# Mutating a nanobody against a NIPSNAP domain protein

The target is a NIPSNAP domain-containing protein from Gemmatimonadota.

Target sequence: MKTIHTSLAACLVIAAASGITETAGAQASTRAYREGSVIQVSYIRTKPGMFDRYMQYLDGPYKTNLEAQKAAGIVLDYGIYASDPRTPTDHDILLTVVYKNWGALDNLADRSDAIVNRALQSTPEQRAQQFIDRGAMRESLGSRTYQQLLLK

Starting nanobody, numbered sequentially along the chain: QVQLQESGGGLVQPGGSLRLSCAASGRIFRISNSSWFRQAPGKEREFVAVAYRSGGKTFYADSVQGRFTVSRDDAKNTVYLQMNSLKPEDTAVYYCAILVGGNYFIGDDYWGQGTQVTVSS

Structure prediction before any mutation:
């Protein structure tokens, strides 16, 4: 009872039959821009003397996590940037994660947890220890999510 | 802005019970995992329990399994730690922590100020 369950069920196109009237979508395409990917930016301030140790964490479990999510198609790309802080309270690192669109964020925690748990093969206690260790290296200053706008 | 406030600590005799509460300000509690950690004098901070946002799953350190219960009240933005059958080795400052953000292991995290629990004979 195995069947091909997929395929091209419903690429339904009625536009040919009603070729005279187009929907509001055609009018929306006259904007000077198109909507692109969605990027989450995390603002990080490393604690005194902890920059290199934090980079080791990013090169370890952080990278393993994001590479697994890239392989699963959840994350399109990610970046790590050093910033030039202008005040003692500014971030010195930005972490970026790129998603296809806003919908890619739906139930993200649930979807990413399953993938990361499989990739890391770690116990919840080991992951909690990483949480403790990471908090000793840096302060999270928050995050913001942006949508790329592409000029035509 | 996320602020965490622990309460419910105190002095209790061995075998007794306490219930810790951690109230989170703001709307982000319901998209976050909530955890309890503790730090005894002269020791490193250690994991106690976590209540995952998704599916209602919980996980406990071996040292508290069967004695402590973590739970969430999403309507009150509060996580609880019910501590039963307390022992002198449970004496510590207890911290609430939540992980906020779109990606579980790489999102923002926040810590409370801590509440003292003392179990004395």
């Amino acid at each position: 009872m195995k069947t091909i369950h997929t395929s091209l069920a419903a690429c339904l196109v009625i536009a040919a039959a009603s070729g005279i009237t187009e929907t509001a979508g055609a009018q929306a395409s006259t904007r000077a821009y198109r909507e692109g990917s969605v990027i989450q930016v995390s603002y990080i301030r490393t604690k005194p003397g902890m920059f290199d140790r934090y980079m080791q964490y990013l090169d370890g479990p952080y990278k393993t996590n994001l590479e697994a999510q890239k392989a699963a198609g959840i994350v399109l790309d990610y970046g790590i940037y050093a910033s030039d802080p202008r005040t003692p309270t500014d971030h010195d690192i930005l972490l970026t994660v790129v998603y296809k669109n806003w919908g890619a964020l739906d139930n993200l925690a649930d979807r990413s947890d399953a993938i990361v748990n499989r990739a890391l093969q770690s116990t919840p206690e080991q992951r909690a220890q990483q949480f403790i260790d990471r908090g000793a290296m840096r302060e999270s200053l928050g995050s913001r999510t942006y949508q790329q706008l592409l000029l035509k | 802005q996320v602020q965490l406030q622990e309460s419910g600590g105190g002095l209790v005799q061995p075998g007794g019970s306490l219930r810790l509460s951690c109230a989170a300000s703001g709307r982000i509690f319901r998209i976050s995992n909530s955890s309890w950690f503790r730090q005894a004098p002269g020791k490193e901070r250690e994991f106690v329990a976590v209540a995952y946002r998704s599916g209602g799953k919980t996980f406990y350190a071996d040292s508290v399994q069967g004695r402590f219960t973590v739970s969430r009240d999403d309507a009150k933005n509060t996580v609880y730690l019910q501590m039963n059958s307390l022992k002198p080795e449970d004496t510590a400052v207890y911290y609430c922590a939540i992980l906020v953000g779109g990606n579980y292991f790489i999102g923002d995290d926040y810590w409370g100020q801590g509440t003292q629990v003392t179990v004395s004979s």

All structures and binding changes here are computational predictions, not measurements.

1. The first design carries D109Y in the binder's CDR3. The starting nanobody cannot be placed reliably on the target, so D109 has no known partners. How does predicted affinity change when this acid becomes an aromatic residue? It falls. The placement is still uncertain, so no contacts explain the drop, and the starting sequence remains the running best.

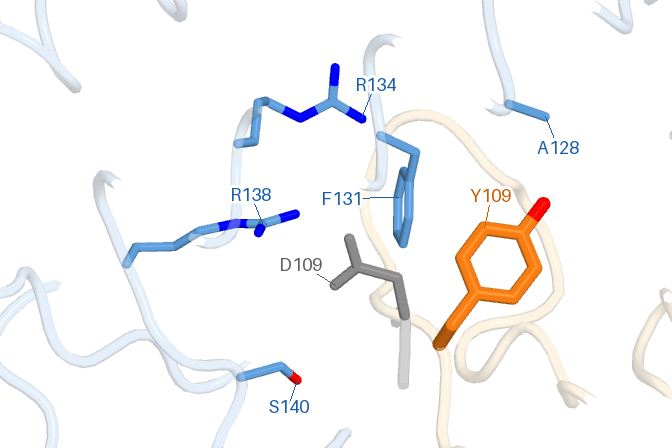
D109Y near target F131, R134 and R138, with the old side chain in gray, the new one in orange and target residues in blue. In every panel, a dashed line is a polar contact in that particular model; the text goes by what most predictions agree on, which may be fewer bonds.

2. R53W replaces a positive charge in CDR2 with a large aromatic ring, again with no dependable contacts to go on. Should we worry about binding? No, it is predicted to improve, and this design becomes the running best. W53 makes no consistent contact with the target, so the benefit may be indirect, perhaps through the loop's shape or the removal of a charge.

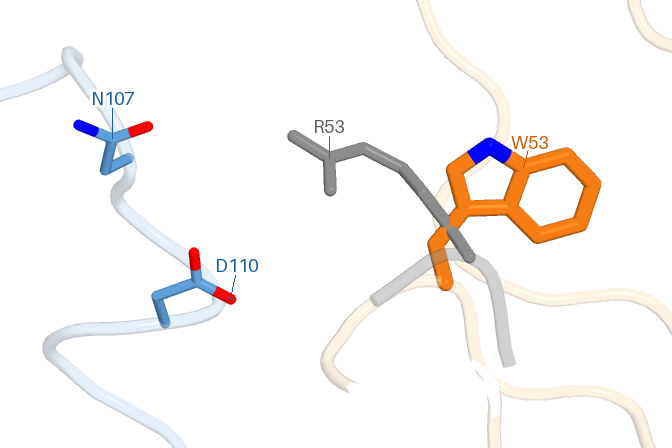
R53W with target N107 and D110.

3. The running best now has a position on the target, in which Y52 of CDR2 just grazes target P124 and R127. With Y52W, would the binder hold on more firmly? No, it is predicted to hold about as firmly as before. W52 only brushes target R127, and binder N103 loses a hydrogen bond to target S112. The larger ring seems to find little extra surface, and Y52 stays.

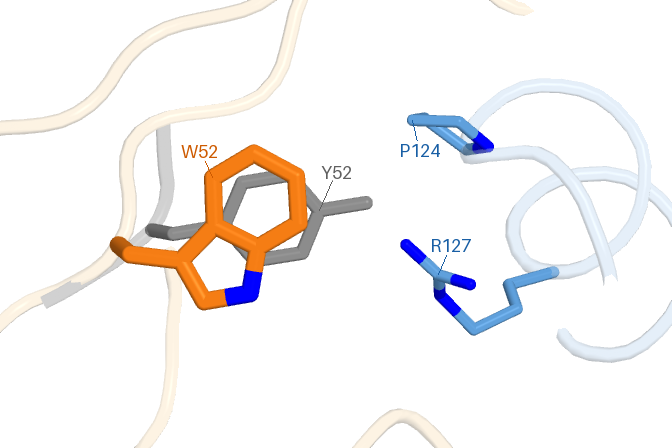
Y52W with target P124 and R127.

4. D108R reverses a charge in CDR3. D108 rests against target S140 and G142 and hydrogen-bonds to both the backbone and the side chain of S143. Is predicted binding up, down or flat? Down, by a lot, and the binder no longer has a reliable placement. A short carboxylate is well suited to accepting hydrogen bonds from a strand, and a long, positive arginine probably cannot take over that job. D108 stays.

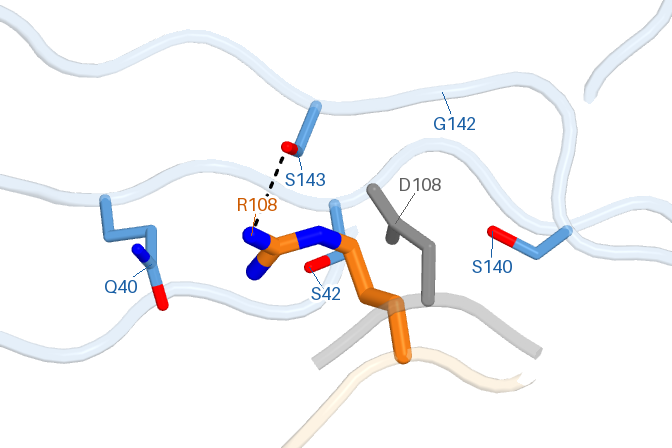
D108R with target S140, G142 and S143.

5. I106Q puts a polar amide in CDR3 where isoleucine packs against target L66. Does it improve or worsen predicted binding? It improves it, giving a new running best. Q106 hydrogen-bonds to target N65, Q69 and Y99. Elsewhere, binder Y104 gains contact with target F131, while binder F105 loses contact with target Q130. An amide can both donate and accept hydrogen bonds, which likely suits these polar neighbors better than a hydrocarbon does.

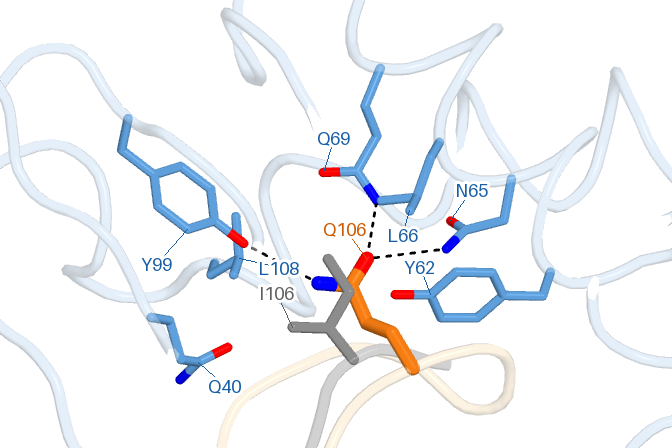
I106Q with target N65, L66, Q69 and Y99.

6. This design combines F105W and D109V in CDR3. F105 lies against target P61, N65, V116, L120 and R127, and its backbone hydrogen-bonds to Y57. D109 touches target F131, forms salt bridges with R134 and R138, and makes a backbone hydrogen bond to S140. What happens to predicted affinity? It falls sharply, and the pose becomes uncertain. Valine cannot form salt bridges, which is a plausible cause, but this design alone cannot separate the two mutations. Neither is carried forward from it.

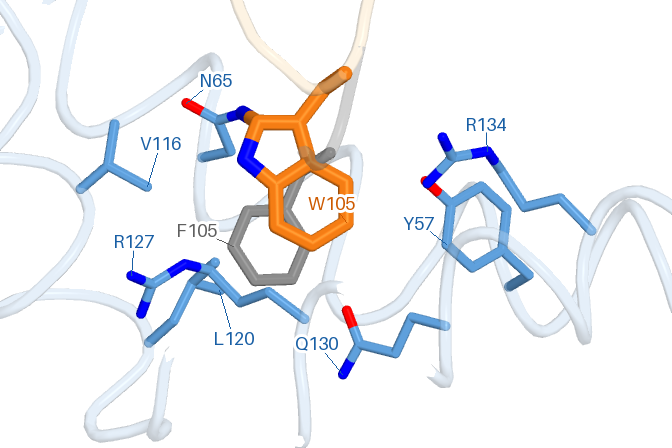
F105W with target Y57, N65, V116, L120 and R127.

7. Now F105W comes alone, enlarging the ring that sits among target P61, N65, V116, L120 and R127. Is that cause for concern? No, binding is expected to strengthen, and this becomes the running best. W105 keeps all of the phenylalanine's contacts and also reaches target S122 and Q130, while binder D109 gains packing against target R138. The larger ring probably fills the site more completely. The result also points to D109V as the source of the previous drop.

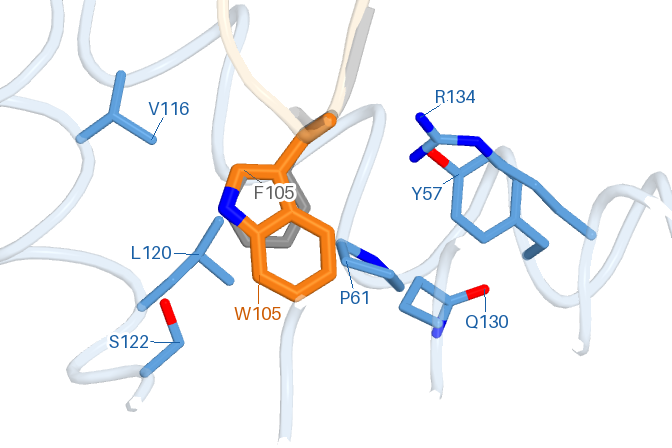
F105W with target Y57, P61, L120, S122 and Q130.

8. S54K in CDR2 comes with Y104W in CDR3. S54 hydrogen-bonds to target D110, while Y104 packs against target R127 and F131 and makes a backbone hydrogen bond to R134. Would the pair give a firmer hold? No, the modelled hold is much weaker. K54 finds no lasting partner, W104 keeps only target R127, and binder D109 stops packing against target R138. Either longer side chain could be a poor fit, so the blame cannot be assigned. Both mutations are dropped.

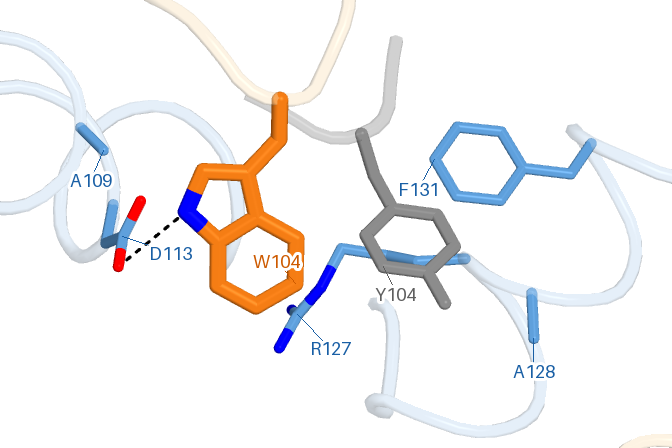
Y104W with target R127, A128 and F131.

9. Y104F removes just the hydroxyl from the ring lying against target R127 and F131. Does predicted binding go up, go down or stay flat? It goes up, and this is the new running best. F104 keeps those contacts and the backbone hydrogen bond to target R134, and adds packing against Q130 and R134. Binder W105 also gains packing against target Y57. Without the hydroxyl, the ring may settle more closely against this helix.

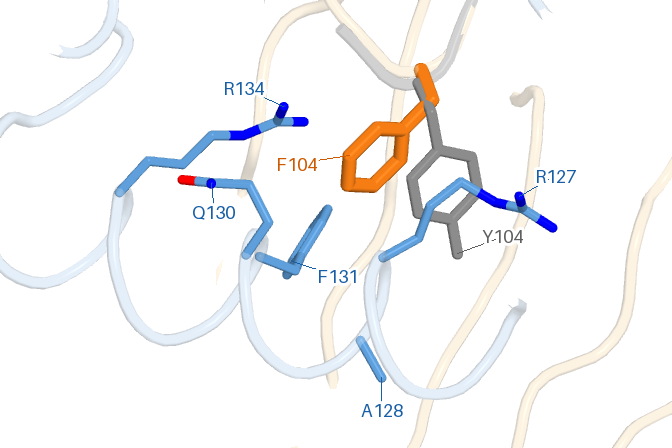
Y104F with target R127, Q130, F131 and R134.

10. F104A cuts the ring that packs against target R127, Q130, F131 and R134 down to a methyl group. Does this help or hurt predicted binding? It hurts it badly. The pose shifts, and A104 lies against target S112 and D113 instead, with a backbone hydrogen bond to S112. Binder A97 loses contact with target F131, and binder N103 trades target N65 for Q69. The ring appears to help hold the whole loop in place, and F104 stays.

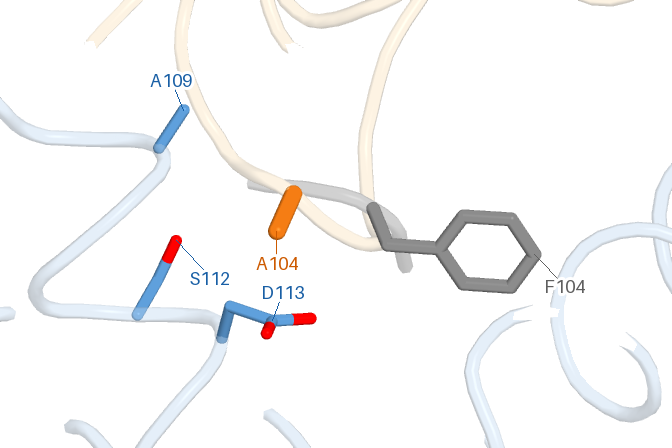
F104A with target A109, S112 and D113, showing the old binder laid onto the new pose.

11. G102L and F104S change CDR3 together. G102 scarcely reaches target A109, while F104 covers target R127, Q130, F131 and R134. How does predicted affinity respond? It drops steeply, and both mutations are discarded. In a shifted pose, L102 packs against target L105 and L108 and forms a backbone hydrogen bond with A109, while S104 hydrogen-bonds to target D113. Binder W105 loses its hydrogen bond to target Y57. Given F104A, losing the ring could be enough to explain this, though the leucine's own effect is unknown.

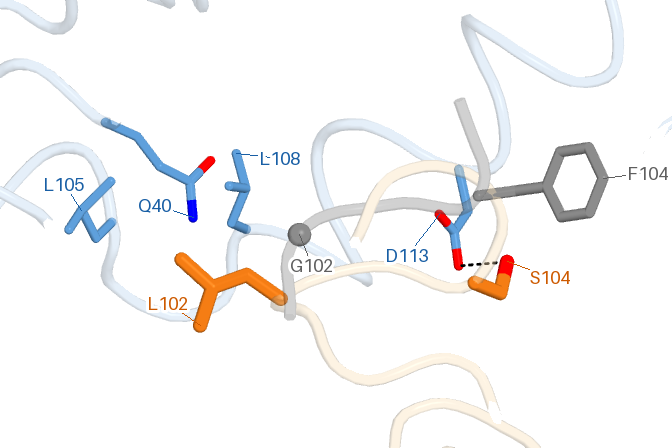
F104S and G102L with target L105, L108 and D113, showing the old binder laid onto the new pose.

12. F104D puts an acid where the ring lies against target R127 and R134, as well as Q130 and F131. Should we fear for binding? Yes, it is predicted to worsen. D104 forms a salt bridge with target R127 and keeps the backbone hydrogen bond to R134, but it no longer packs against Q130, F131 or R134. The charge pairing apparently cannot make up for the ring's broad contact, so F104 remains.

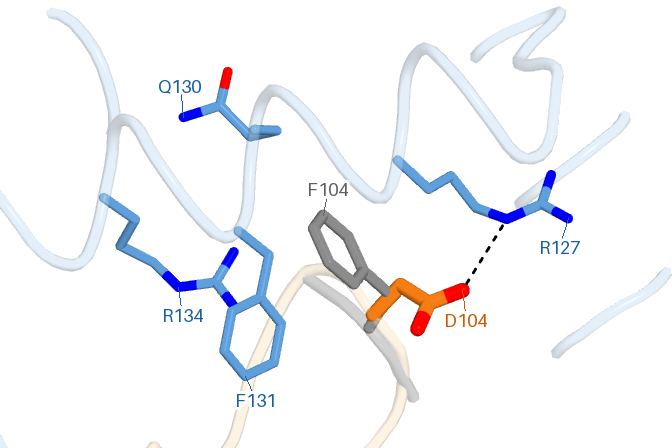
F104D with target R127, Q130, F131 and R134.

13. N103Y replaces a small CDR3 amide that hydrogen-bonds to target N65 and S112. Would tyrosine make the binder grip more tightly? No, the predicted grip is far looser. Y103 hydrogen-bonds to target Q69 and packs against Q69, L108, A109 and V116, but both original hydrogen bonds are gone. Touching more residues need not mean fitting better, and this spot may favor a compact polar group. N103 is kept.

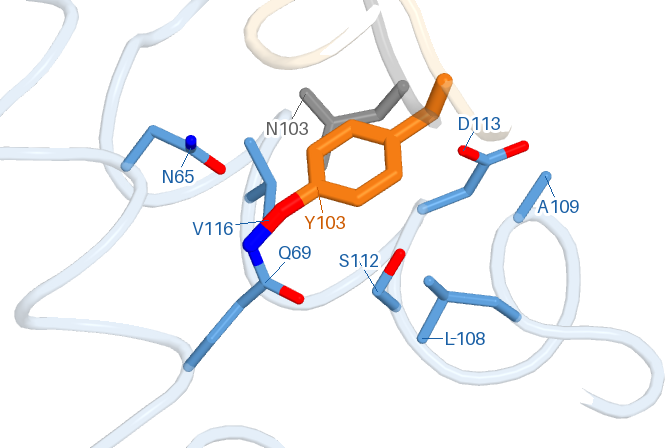
N103Y with target N65, Q69, L108, A109, S112 and V116.

14. F104P swaps the aromatic ring against target R127, Q130, F131 and R134 for a small ring that restricts the backbone. Up, down or flat for predicted binding? Far down, so the running best is unchanged. P104 keeps only the backbone hydrogen bond to target R134, and binder N103 moves from target N65 and S112 to Q69 and Y99. As with alanine and aspartate, the lost aromatic packing is the likely cost, and proline may also distort the loop.

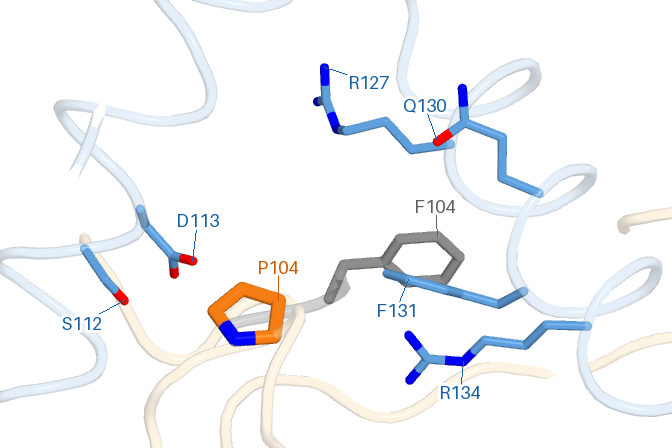
F104P with target R127, Q130, F131 and R134.

15. L99F enlarges a CDR3 side chain that packs against target F131. Is predicted binding better or worse for it? Much worse, and the mutation is dropped. F99 still touches target F131, but the rest of the loop rearranges. Binder N103 exchanges target N65 and S112 for Q69 and Y99, and binder W105 loses its backbone hydrogen bond to target Y57. The extra bulk probably pushes the loop out of position.

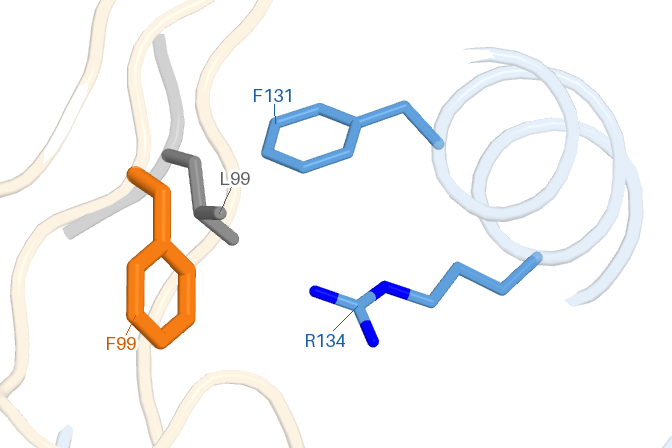
L99F with target F131 and R134.

16. F59W enlarges the CDR2 ring that rests on target P124 and E125. What does that do to predicted affinity? It holds about steady. W59 touches the same two residues, and binder W105 loses contact with target Q130. Either ring seems able to cover this patch, and the running best keeps F59.

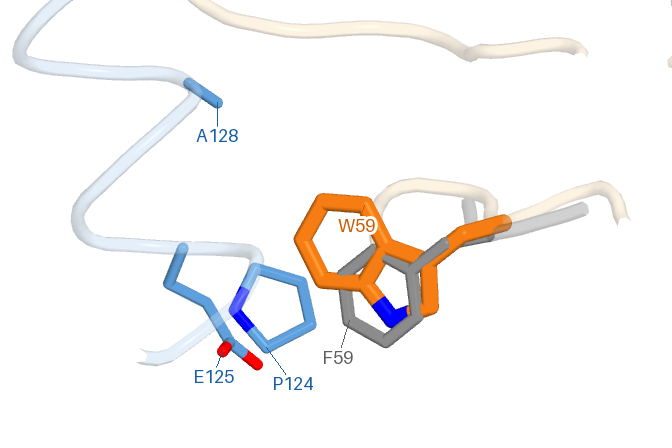
F59W with target P124, E125 and A128.

17. L99V and G102P come together in CDR3. L99 packs against target F131, and G102 has only a faint contact with target A109. Might a shorter side chain and a stiffer backbone spoil binding? No, it is predicted to improve, and the design becomes the running best. V99 still touches target F131, and P102 packs against target L108. Binder Y52 and S54 gain hydrogen bonds to target R127 and D113, respectively, while binder N103 loses target S112 and binder W105 loses target Q130. Valine may ease crowding and proline may steady the loop, but neither is tested alone.

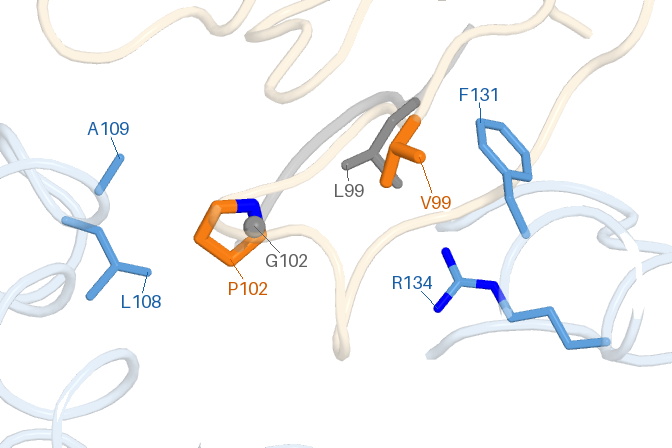
L99V and G102P with target L108, A109, F131 and R134.

That last design is the best overall, carrying R53W, L99V, G102P, Y104F, F105W and I106Q. It is predicted to bind far better than the starting nanobody, and its interface is modelled with confidence.

Final sequence: QVQLQESGGGLVQPGGSLRLSCAASGRIFRISNSSWFRQAPGKEREFVAVAYWSGGKTFYADSVQGRFTVSRDDAKNTVYLQMNSLKPEDTAVYYCAIVVGPNFWQGDDYWGQGTQVTVSS

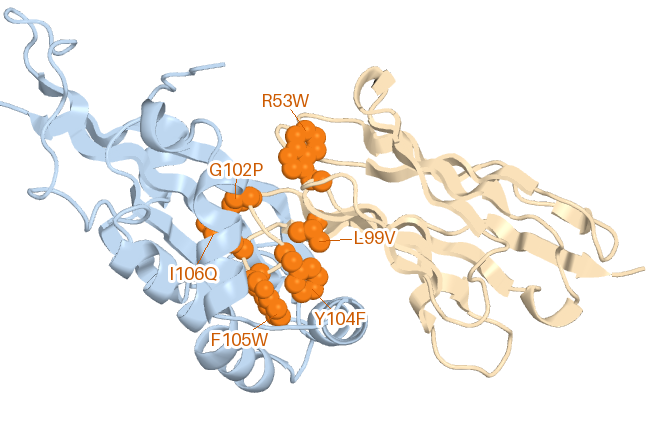
The final complex, with the target in pale blue, the binder in pale orange and the side chains that differ from the start as orange spheres.

The predictions favor a binder whose CDR3 carries the interface, with two aromatic residues at its center. Position 104 does best as phenylalanine, lying against target R127, Q130, F131 and R134. Position 105 does best as tryptophan, among target Y57, P61, N65, L120, S122 and R127. Amides suit the positions on either side: N103 hydrogen-bonds to target N65, and Q106 to target N65, Q69 and Y99. Two acids complete the loop's hold, with D108 hydrogen-bonding to target S143 and D109 pairing with target R134 and R138.

Around this core, binder F37, A97, V99 and W111 surround target F131, and binder F59 covers target P124 and E125. Valine at 99 and proline at 102 are favored as a pair, and tryptophan at 53 is favored for reasons the contacts do not reveal.

The predictions argue against giving up either acid, replacing the ring at 104 with a small or charged residue, or putting a bulky aromatic at 99 or 103. Tryptophan at 52 or 59 brings no predicted gain.